Designing an antibody Fv against a bacterial cupin domain-containing protein

How can antibody loops grip a surface made largely of strands, where small and greasy side chains mingle with charged ones and every buried polar group needs a partner to replace water? This bacterial cupin domain-containing protein poses that problem. All structures and binding effects here are computed predictions, presumably reasonable guesses, and none is measured.

Target sequence: MMVRVEFDAGAVGAVHAHPHTQVTYVESGEFDVIIDGVETRLGPGDSFFVAPNLDHGAVCRKAGVLIDVFSPVREDFLDQDAEELY

Starting design: VH: QVQLPESGPRLVKPSETLSLTCSVSGESISSRKRLWTWIRQHPGKGLEWIGNIDYSGSTDYSPSLKTRLTISIDTSKNQFYLRLNSATAADTAVYYCARALGKDPDDWYSGSPQTVWGQGTTVTVSS VL: DIVMTQSPLSLPVTPGEPASISCRSSQSLLDPLGLNVLDWYLQKPGQSPQLLIYLARYQASGVPDRFSGSGSGTYFTLKISRVEAEDVGVYYCMQSYSEPWTFGQGTKVEIK

Numbering is sequential along each chain, with no antibody scheme. VH and VL are the binder's chains, and the reference is the best design so far.

1. Q: VH Y109 grazes target V12 and A14. VL Y54, in the framework, touches target G10 and hydrogen-bonds to the C60 backbone. VL Y58, in CDR-L2, hydrogen-bonds to target D32 and E39 and rests against V59 and R61. Is predicted binding gained or reduced with Y to L at VH position 109, Y to N at VL position 54 and Y to I at VL position 58? A: Reduced. No reliable pose emerges, and no single tyrosine can be blamed. The starting design remains the reference.

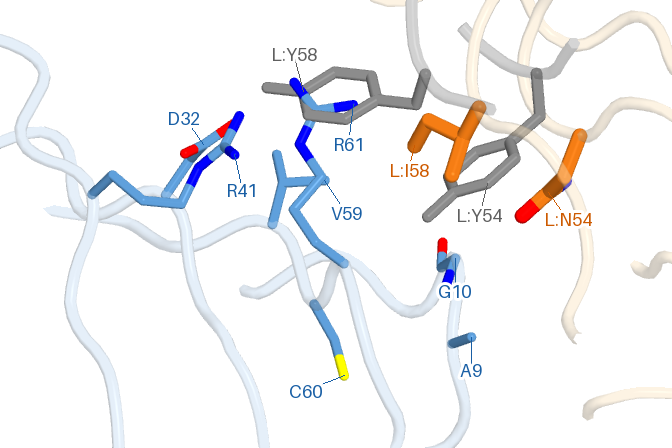
Changes to VL I58 and N54 near target G10, D32 and C60, with old side chains gray, new ones orange and target residues blue. Only one of the repeated predictions is pictured each time, with dashes for its possible hydrogen bonds; the text counts only contacts that most of the models share.

2. Q: VH R32, in CDR-H1, forms a salt bridge with target E84, while VL Y54 meets target G10 and C60. R to D at VH position 32 with Y to D at VL position 54 would impair recognition. True? A: True, predicted recognition suffers, and the reference stays. The pose is uncertain, but an acid facing target E84 may be repelled.

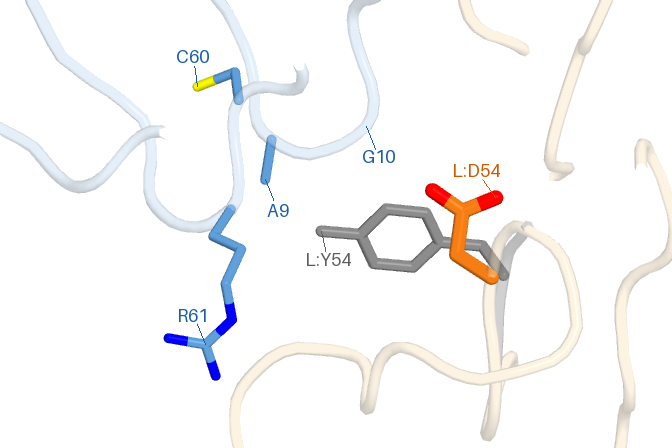
The change to VL D54, overlaid on the earlier pose near target G10 and C60.

3. Q: VH Q114, in CDR-H3, has no lasting target contact. With Q to E at position 114, is modelled binding tighter or looser? A: Neither; it is about the same. Glutamate finds no partner either, which probably explains why. The change is not kept.

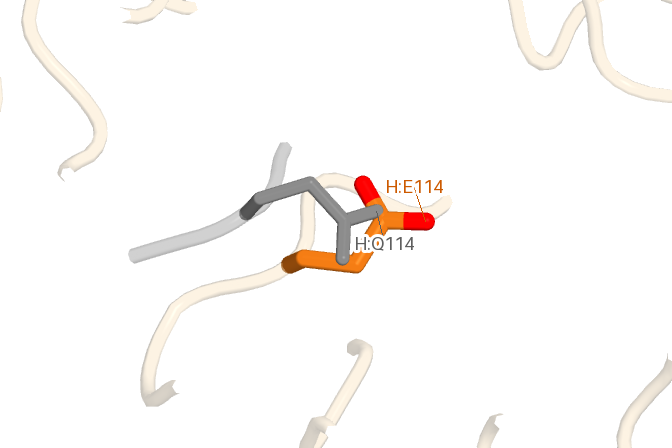
The change to VH E114, with no target residue close enough to draw.

4. Q: VH K33, in CDR-H1, hydrogen-bonds to the target E6 backbone, and VH Y109, in CDR-H3, grazes target V12 and A14. Is K to R at position 33 with Y to F at position 109 a downgrade? A: No, a predicted upgrade, and both are kept. VH F109 settles against target V12 and A14, VH R33 only brushes target F7, V12 and G13, and the VH R32 salt bridge disappears. Shedding the hydroxyl may suit this nonpolar patch, though neither change is tested alone.

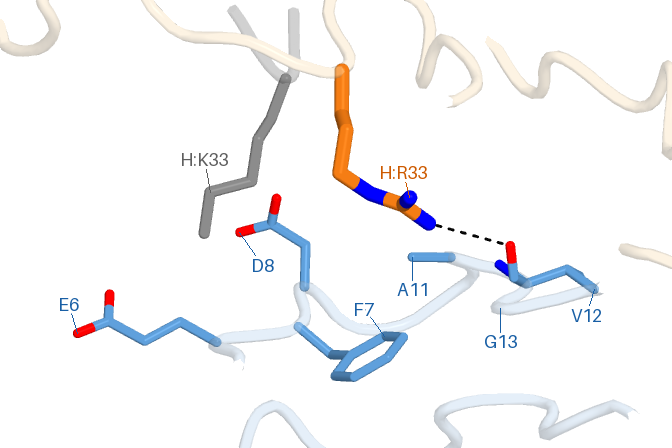
The change to VH R33 near target E6, F7, V12 and G13.

5. Q: VH R32 skims target Q80, VH L101 in CDR-H3 covers target G10 and A11, and VL Y58 bonds to target D32 and E39. Do R to I at VH position 32, L to Q at VH position 101 and Y to V at VL position 58 raise affinity? A: No, predicted affinity falls sharply, and none is kept. There is no dependable pose to explain this, although valine cannot supply tyrosine's hydrogen bonds.

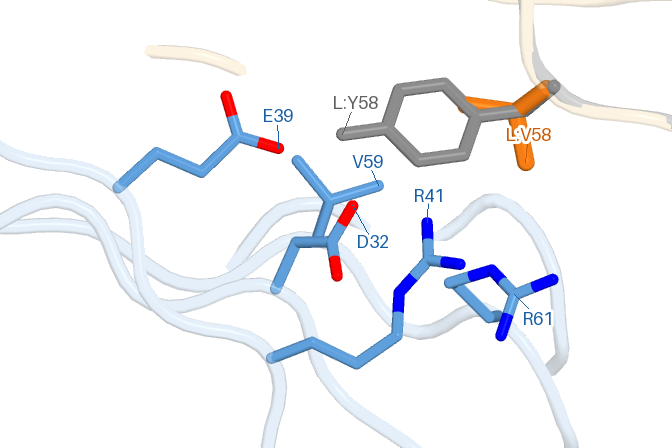
The change to VL V58, overlaid on the earlier pose near target D32, E39 and V59.

6. Q: VH P113, in CDR-H3, only just reaches target G10. Is predicted binding gained or reduced with P to Y at position 113? A: Gained, giving a new reference. The tyrosine lies against target G10 and hydrogen-bonds to its backbone, which glycine leaves accessible. This apparently outweighs losing the VL L35 contact with target V12 and the VL Y58 bond to target E39.

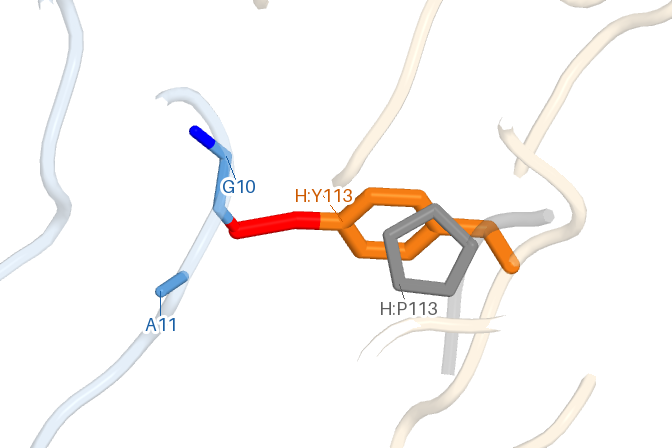
The change to VH Y113 beside target G10 and A11.

7. Q: VH L101 covers target G10 and A11, VH P105 has no regular partner, and VL Y58 meets target D32, V59 and R61. L to V at VH position 101, P to I at VH position 105 and Y to R at VL position 58 would impair recognition. True? A: True, severely so in the prediction, and the reference stands. The variant cannot be placed reliably. Every variant replacing VL Y58 has fared worse, suggesting its ring matters, though other changes always come along.

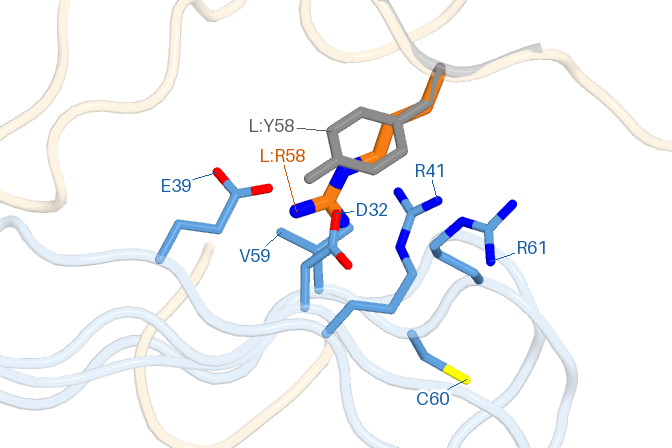
The change to VL R58, overlaid on the earlier pose near target D32, V59 and R61.

8. Q: VH R34, in CDR-H1, pairs with the charge of target D8, and VH F109 touches target V12. With R to F at position 34 and F to W at position 109, is modelled binding tighter or looser? A: Looser, so neither is kept. The binder shifts, VH F34 finds no partner, and VH W109 meets target V12 and Y86. The lost salt bridge or the bulkier ring could be responsible.

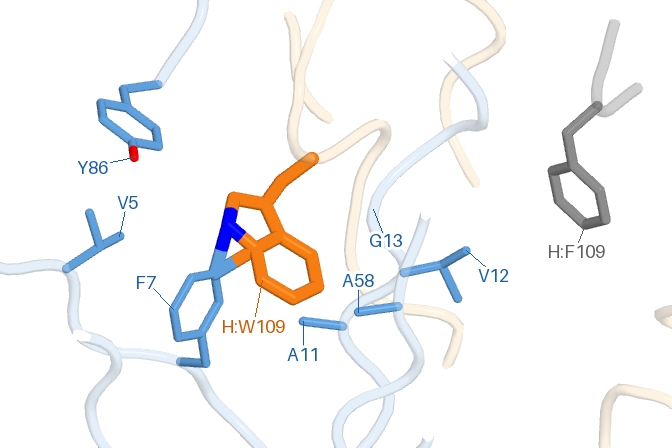
The change to VH W109 near target V12 and Y86, with the old binder overlaid on the new pose.

9. Q: VH R33 leans on target Y86, and VH D107, in CDR-H3, hydrogen-bonds to the target A14 backbone. Is R to L at position 33 with D to M at position 107 a downgrade? A: Yes, a predicted downgrade, and both are dropped. VH L33 grazes target E6, while VH M107 lies against target G13 and A14 without the hydrogen bond. Nonpolar contact may be a poor substitute beside exposed backbone.

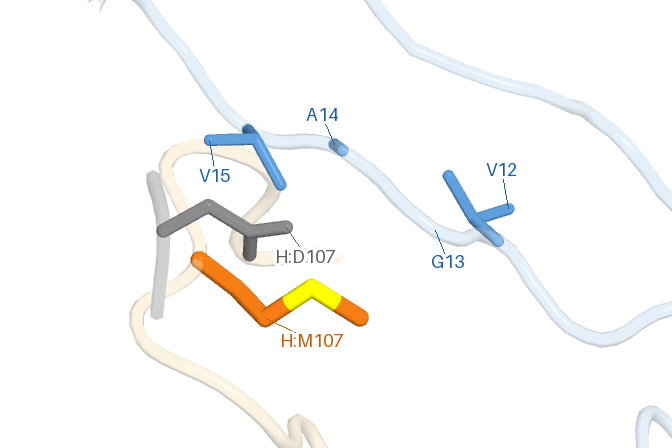
The change to VH M107 beside target G13 and A14.

10. Q: VH L101 covers target G10 and A11, while VH Q114 and VL P32, in CDR-L1, make no persistent contact. Do L to P at VH position 101, Q to E at VH position 114 and P to W at VL position 32 raise affinity? A: Yes, predicted affinity improves, and all are kept. In a shifted pose, VL W32 spreads over target A14, V15, H16 and D55, VH E114 reaches target A9, and VH P101 loses contact. VH S110 and S112 gain bonds to the target backbone at V12 and A9, and VH W108 reaches target F77. The broad indole and reseated CDR-H3 plausibly both help.

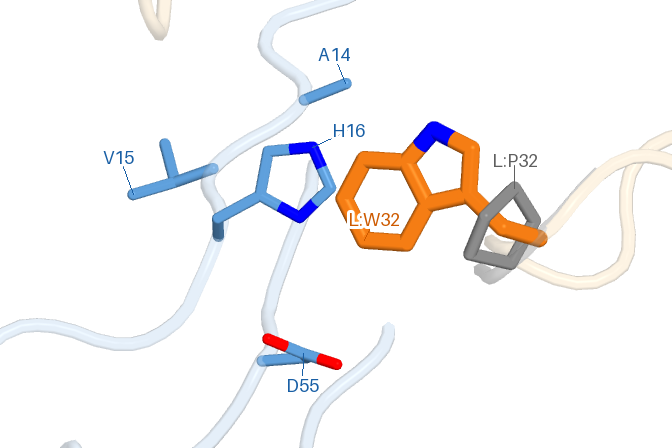
The change to VL W32 near target A14, V15, H16 and D55.

11. Q: VH S110 and Y113 form backbone-to-backbone hydrogen bonds with target V12 and G10, respectively. Is predicted binding gained or reduced with S to I at position 110 and Y to P at position 113? A: Greatly reduced, so the reference holds. VH I110 touches target V12 and VH P113 touches target G10 and A11, but those bonds vanish. Proline lacks an amide hydrogen and isoleucine is bulky, so either may disrupt the pairing.

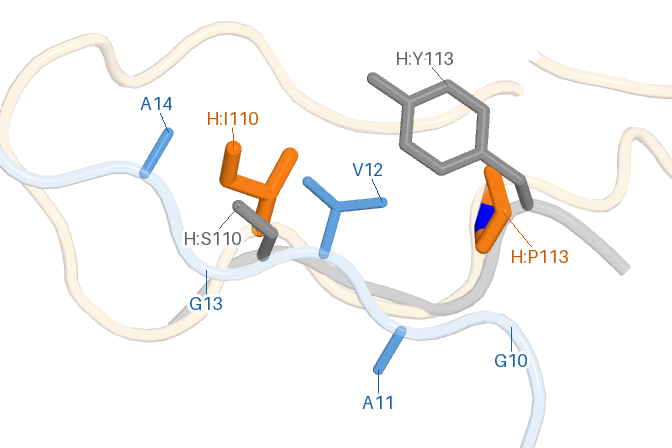
Changes to VH I110 and P113 along target G10, A11 and V12.

12. Q: VH R33 brushes target E6, and VL L35, in CDR-L1, nestles among target V12, I34 and V59. R to D at VH position 33 with L to M at VL position 35 would impair recognition. True? A: True, predicted recognition is much poorer, and neither is kept. VH D33 has no partner, VL M35 only skims the patch, and VL W32 loses target A14, V15 and H16. Branched leucine may seat the loop better, or the new acid may be unwelcome near target E6.

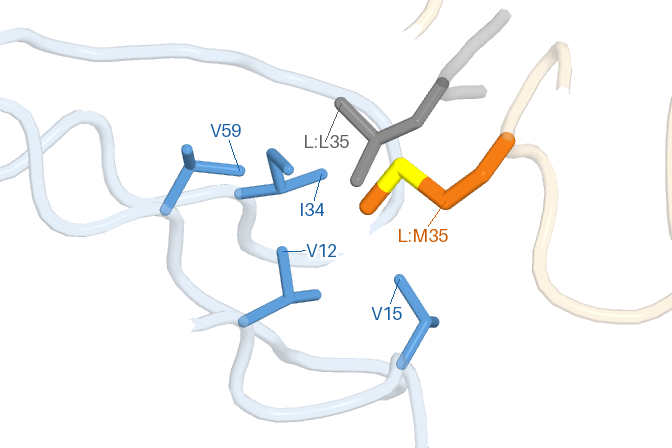
The change to VL M35 near target V12, I34 and V59.

13. Q: VH R32 now forms a salt bridge with target D81, and VH E114 touches target A9. With R to Y at position 32 and E to W at position 114, is modelled binding tighter or looser? A: Far looser, and the reference stays. Neither new ring engages the target, the pose moves, and VH S110 and S112 lose their bonds to the target backbone. The changes probably unseat CDR-H3.

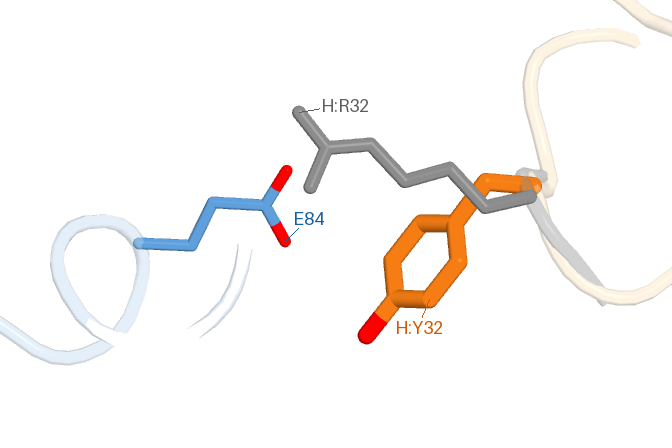
The change to VH Y32 near target E84, with the old binder overlaid on the new pose.

14. Q: VH D107 rests against target V15. Is D to Y at position 107 a downgrade? A: No, it is predicted to be a lateral move, and is not kept. Tyrosine only grazes target A14 and V15, suggesting that neither the charge nor a ring contributes much in this pose.

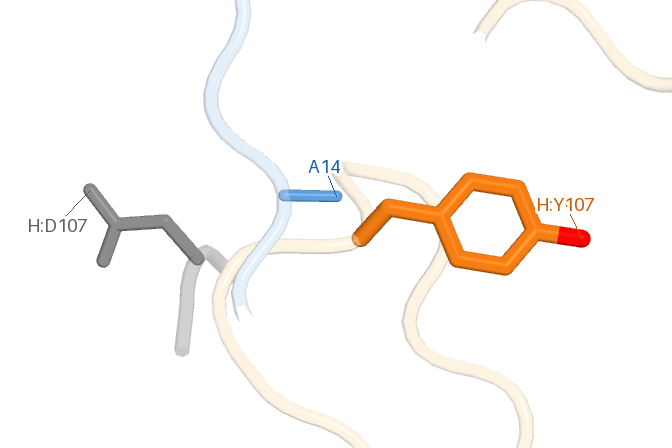
The change to VH Y107 near target A14, with the old binder overlaid on the new pose.

15. Q: VH R34 forms a salt bridge with target D8, and VH S110 bonds to the target V12 backbone. Do R to H at position 34 and S to A at position 110 raise affinity? A: Yes, predicted affinity improves, and both are kept. VH H34 has no stable contact and VH A110 merely brushes target A11 and V12. However, VH D107 now pairs backbones with target A14, and VH W108 gains target G13 and H56. The benefit seems indirect, perhaps from letting the loop settle.

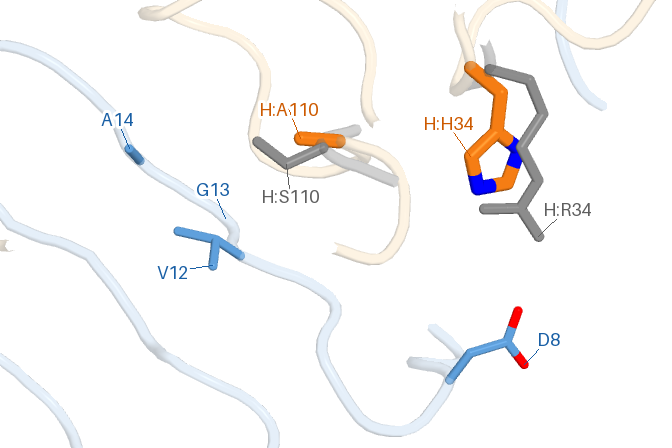
Changes to VH A110 and H34 near target D8 and V12.

16. Q: VH E114 lies against target A9 and G10. Is predicted binding gained or reduced with E to I at position 114? A: Greatly reduced, so glutamate stays. Isoleucine loses contact, the binder moves, VH D107 loses its backbone bond, and VH W108 leaves target G13 and V15. Glutamate, neutral in trial 3, apparently supports the pose adopted since then, though no salt bridge explains this.

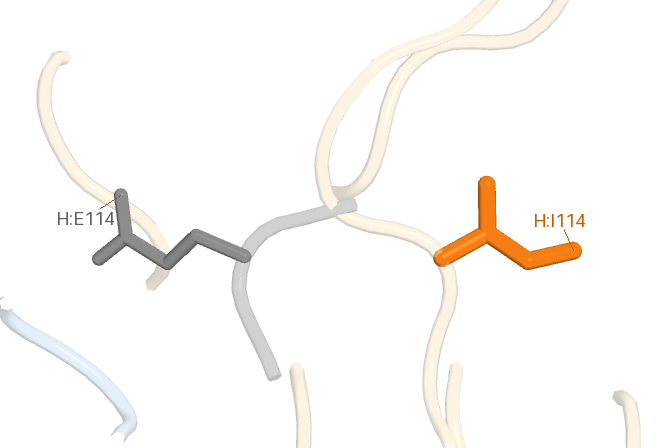
The change to VH I114, with the old binder overlaid on the new pose and no target residue near enough to draw.

17. Q: VH W108, in CDR-H3, sits among target F7, G13, V15, H56, G57, L66 and F77 and hydrogen-bonds to target D68. VH Y113 pairs backbones with target G10 and touches V12. W to V at position 108 with Y to S at position 113 would impair recognition. True? A: True, predicted recognition is impaired, and both are dropped. VH V108 scarcely reaches target V5, while VH S113 keeps the backbone bond but loses target V12. Emptying the tryptophan's pocket is a likely cause, though it is not isolated.

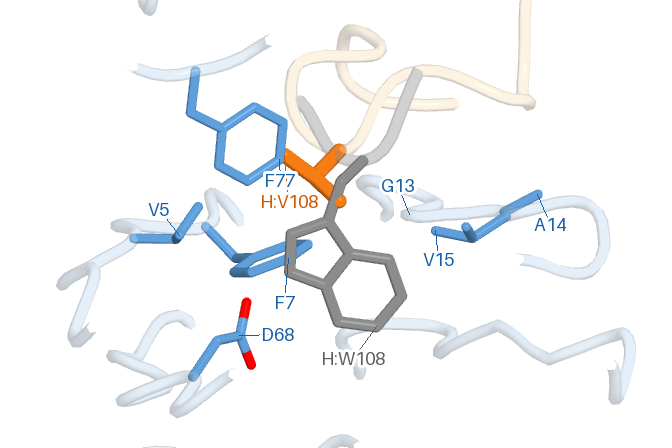
The change to VH V108 near target V5, F7, D68 and F77.

18. Q: VH S31, in CDR-H1, has no lasting contact, VH E114 touches target A9 and G10, and VL L33, in CDR-L1, fits against target A14, I34, H56 and G57. With S to D at VH position 31, E to V at VH position 114 and L to S at VL position 33, is modelled binding tighter or looser? A: Far looser, and none is kept. No trustworthy pose results. Valine may repeat isoleucine's effect in trial 16, and serine gives up leucine's nonpolar surface.

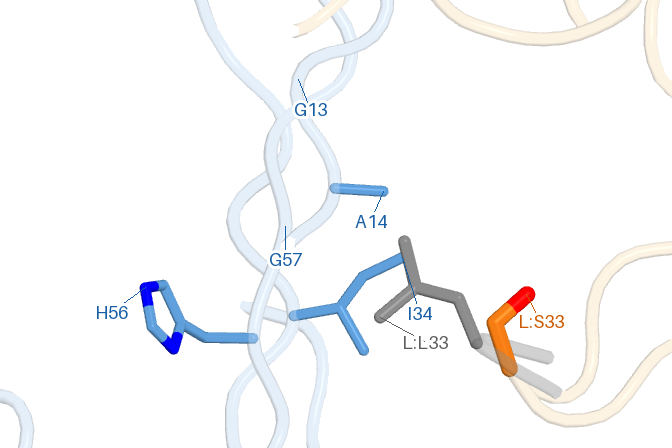
The change to VL S33, overlaid on the earlier pose near target A14, I34 and H56.

The best design comes from trial 15 and is predicted to bind far better than the start. It carries VH R33, H34, P101, F109, A110, Y113 and E114, and VL W32.

Final design: VH: QVQLPESGPRLVKPSETLSLTCSVSGESISSRRHLWTWIRQHPGKGLEWIGNIDYSGSTDYSPSLKTRLTISIDTSKNQFYLRLNSATAADTAVYYCARAPGKDPDDWFAGSYETVWGQGTTVTVSS VL: DIVMTQSPLSLPVTPGEPASISCRSSQSLLDWLGLNVLDWYLQKPGQSPQLLIYLARYQASGVPDRFSGSGSGTYFTLKISRVEAEDVGVYYCMQSYSEPWTFGQGTKVEIK

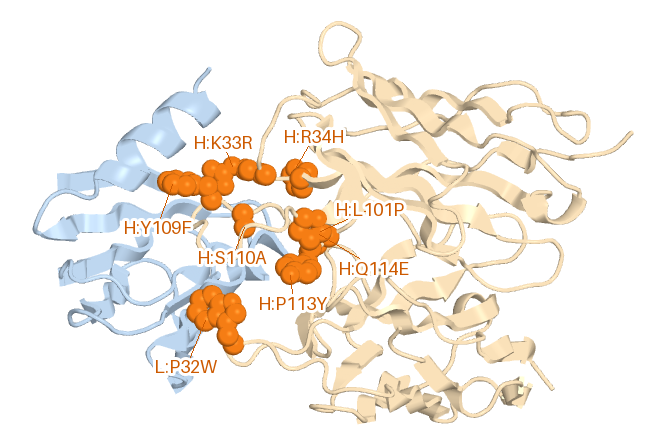
The final complex, with the target pale blue, the binder pale orange and side chains that differ from the start as orange spheres.

The predictions favor a CDR-H3 that follows the target backbone, with VH S112, Y113, D107 and D106 hydrogen-bonding to target A9, G10, A14 and H16, respectively. They favor tryptophan at VH position 108, filling a largely nonpolar pocket while bonding to target D68, and phenylalanine at VH position 109, against target V5, F77, Q80 and D81. A small residue seems to suit VH position 110. Tyrosine at VH position 113 and glutamate at VH position 114 have the clearest support, since single changes test them.

In VL, the favored designs place a broad ring at position 32 over target A14 to H16, and leucines at positions 33 and 35 around target I34. They retain VL Y54 on target G10, VL Y58 on target D32, V59 and R61, and VL R57 paired with the target acids D32 and E39.

The predictions disfavor branched nonpolar residues at VH position 114 and proline at VH position 113. Less certainly, because the changes come in groups, they disfavor shrinking VH W108 or replacing those VL leucines and tyrosines. The starting CDR-H1 salt bridges appear expendable when the rest of the interface fits more closely.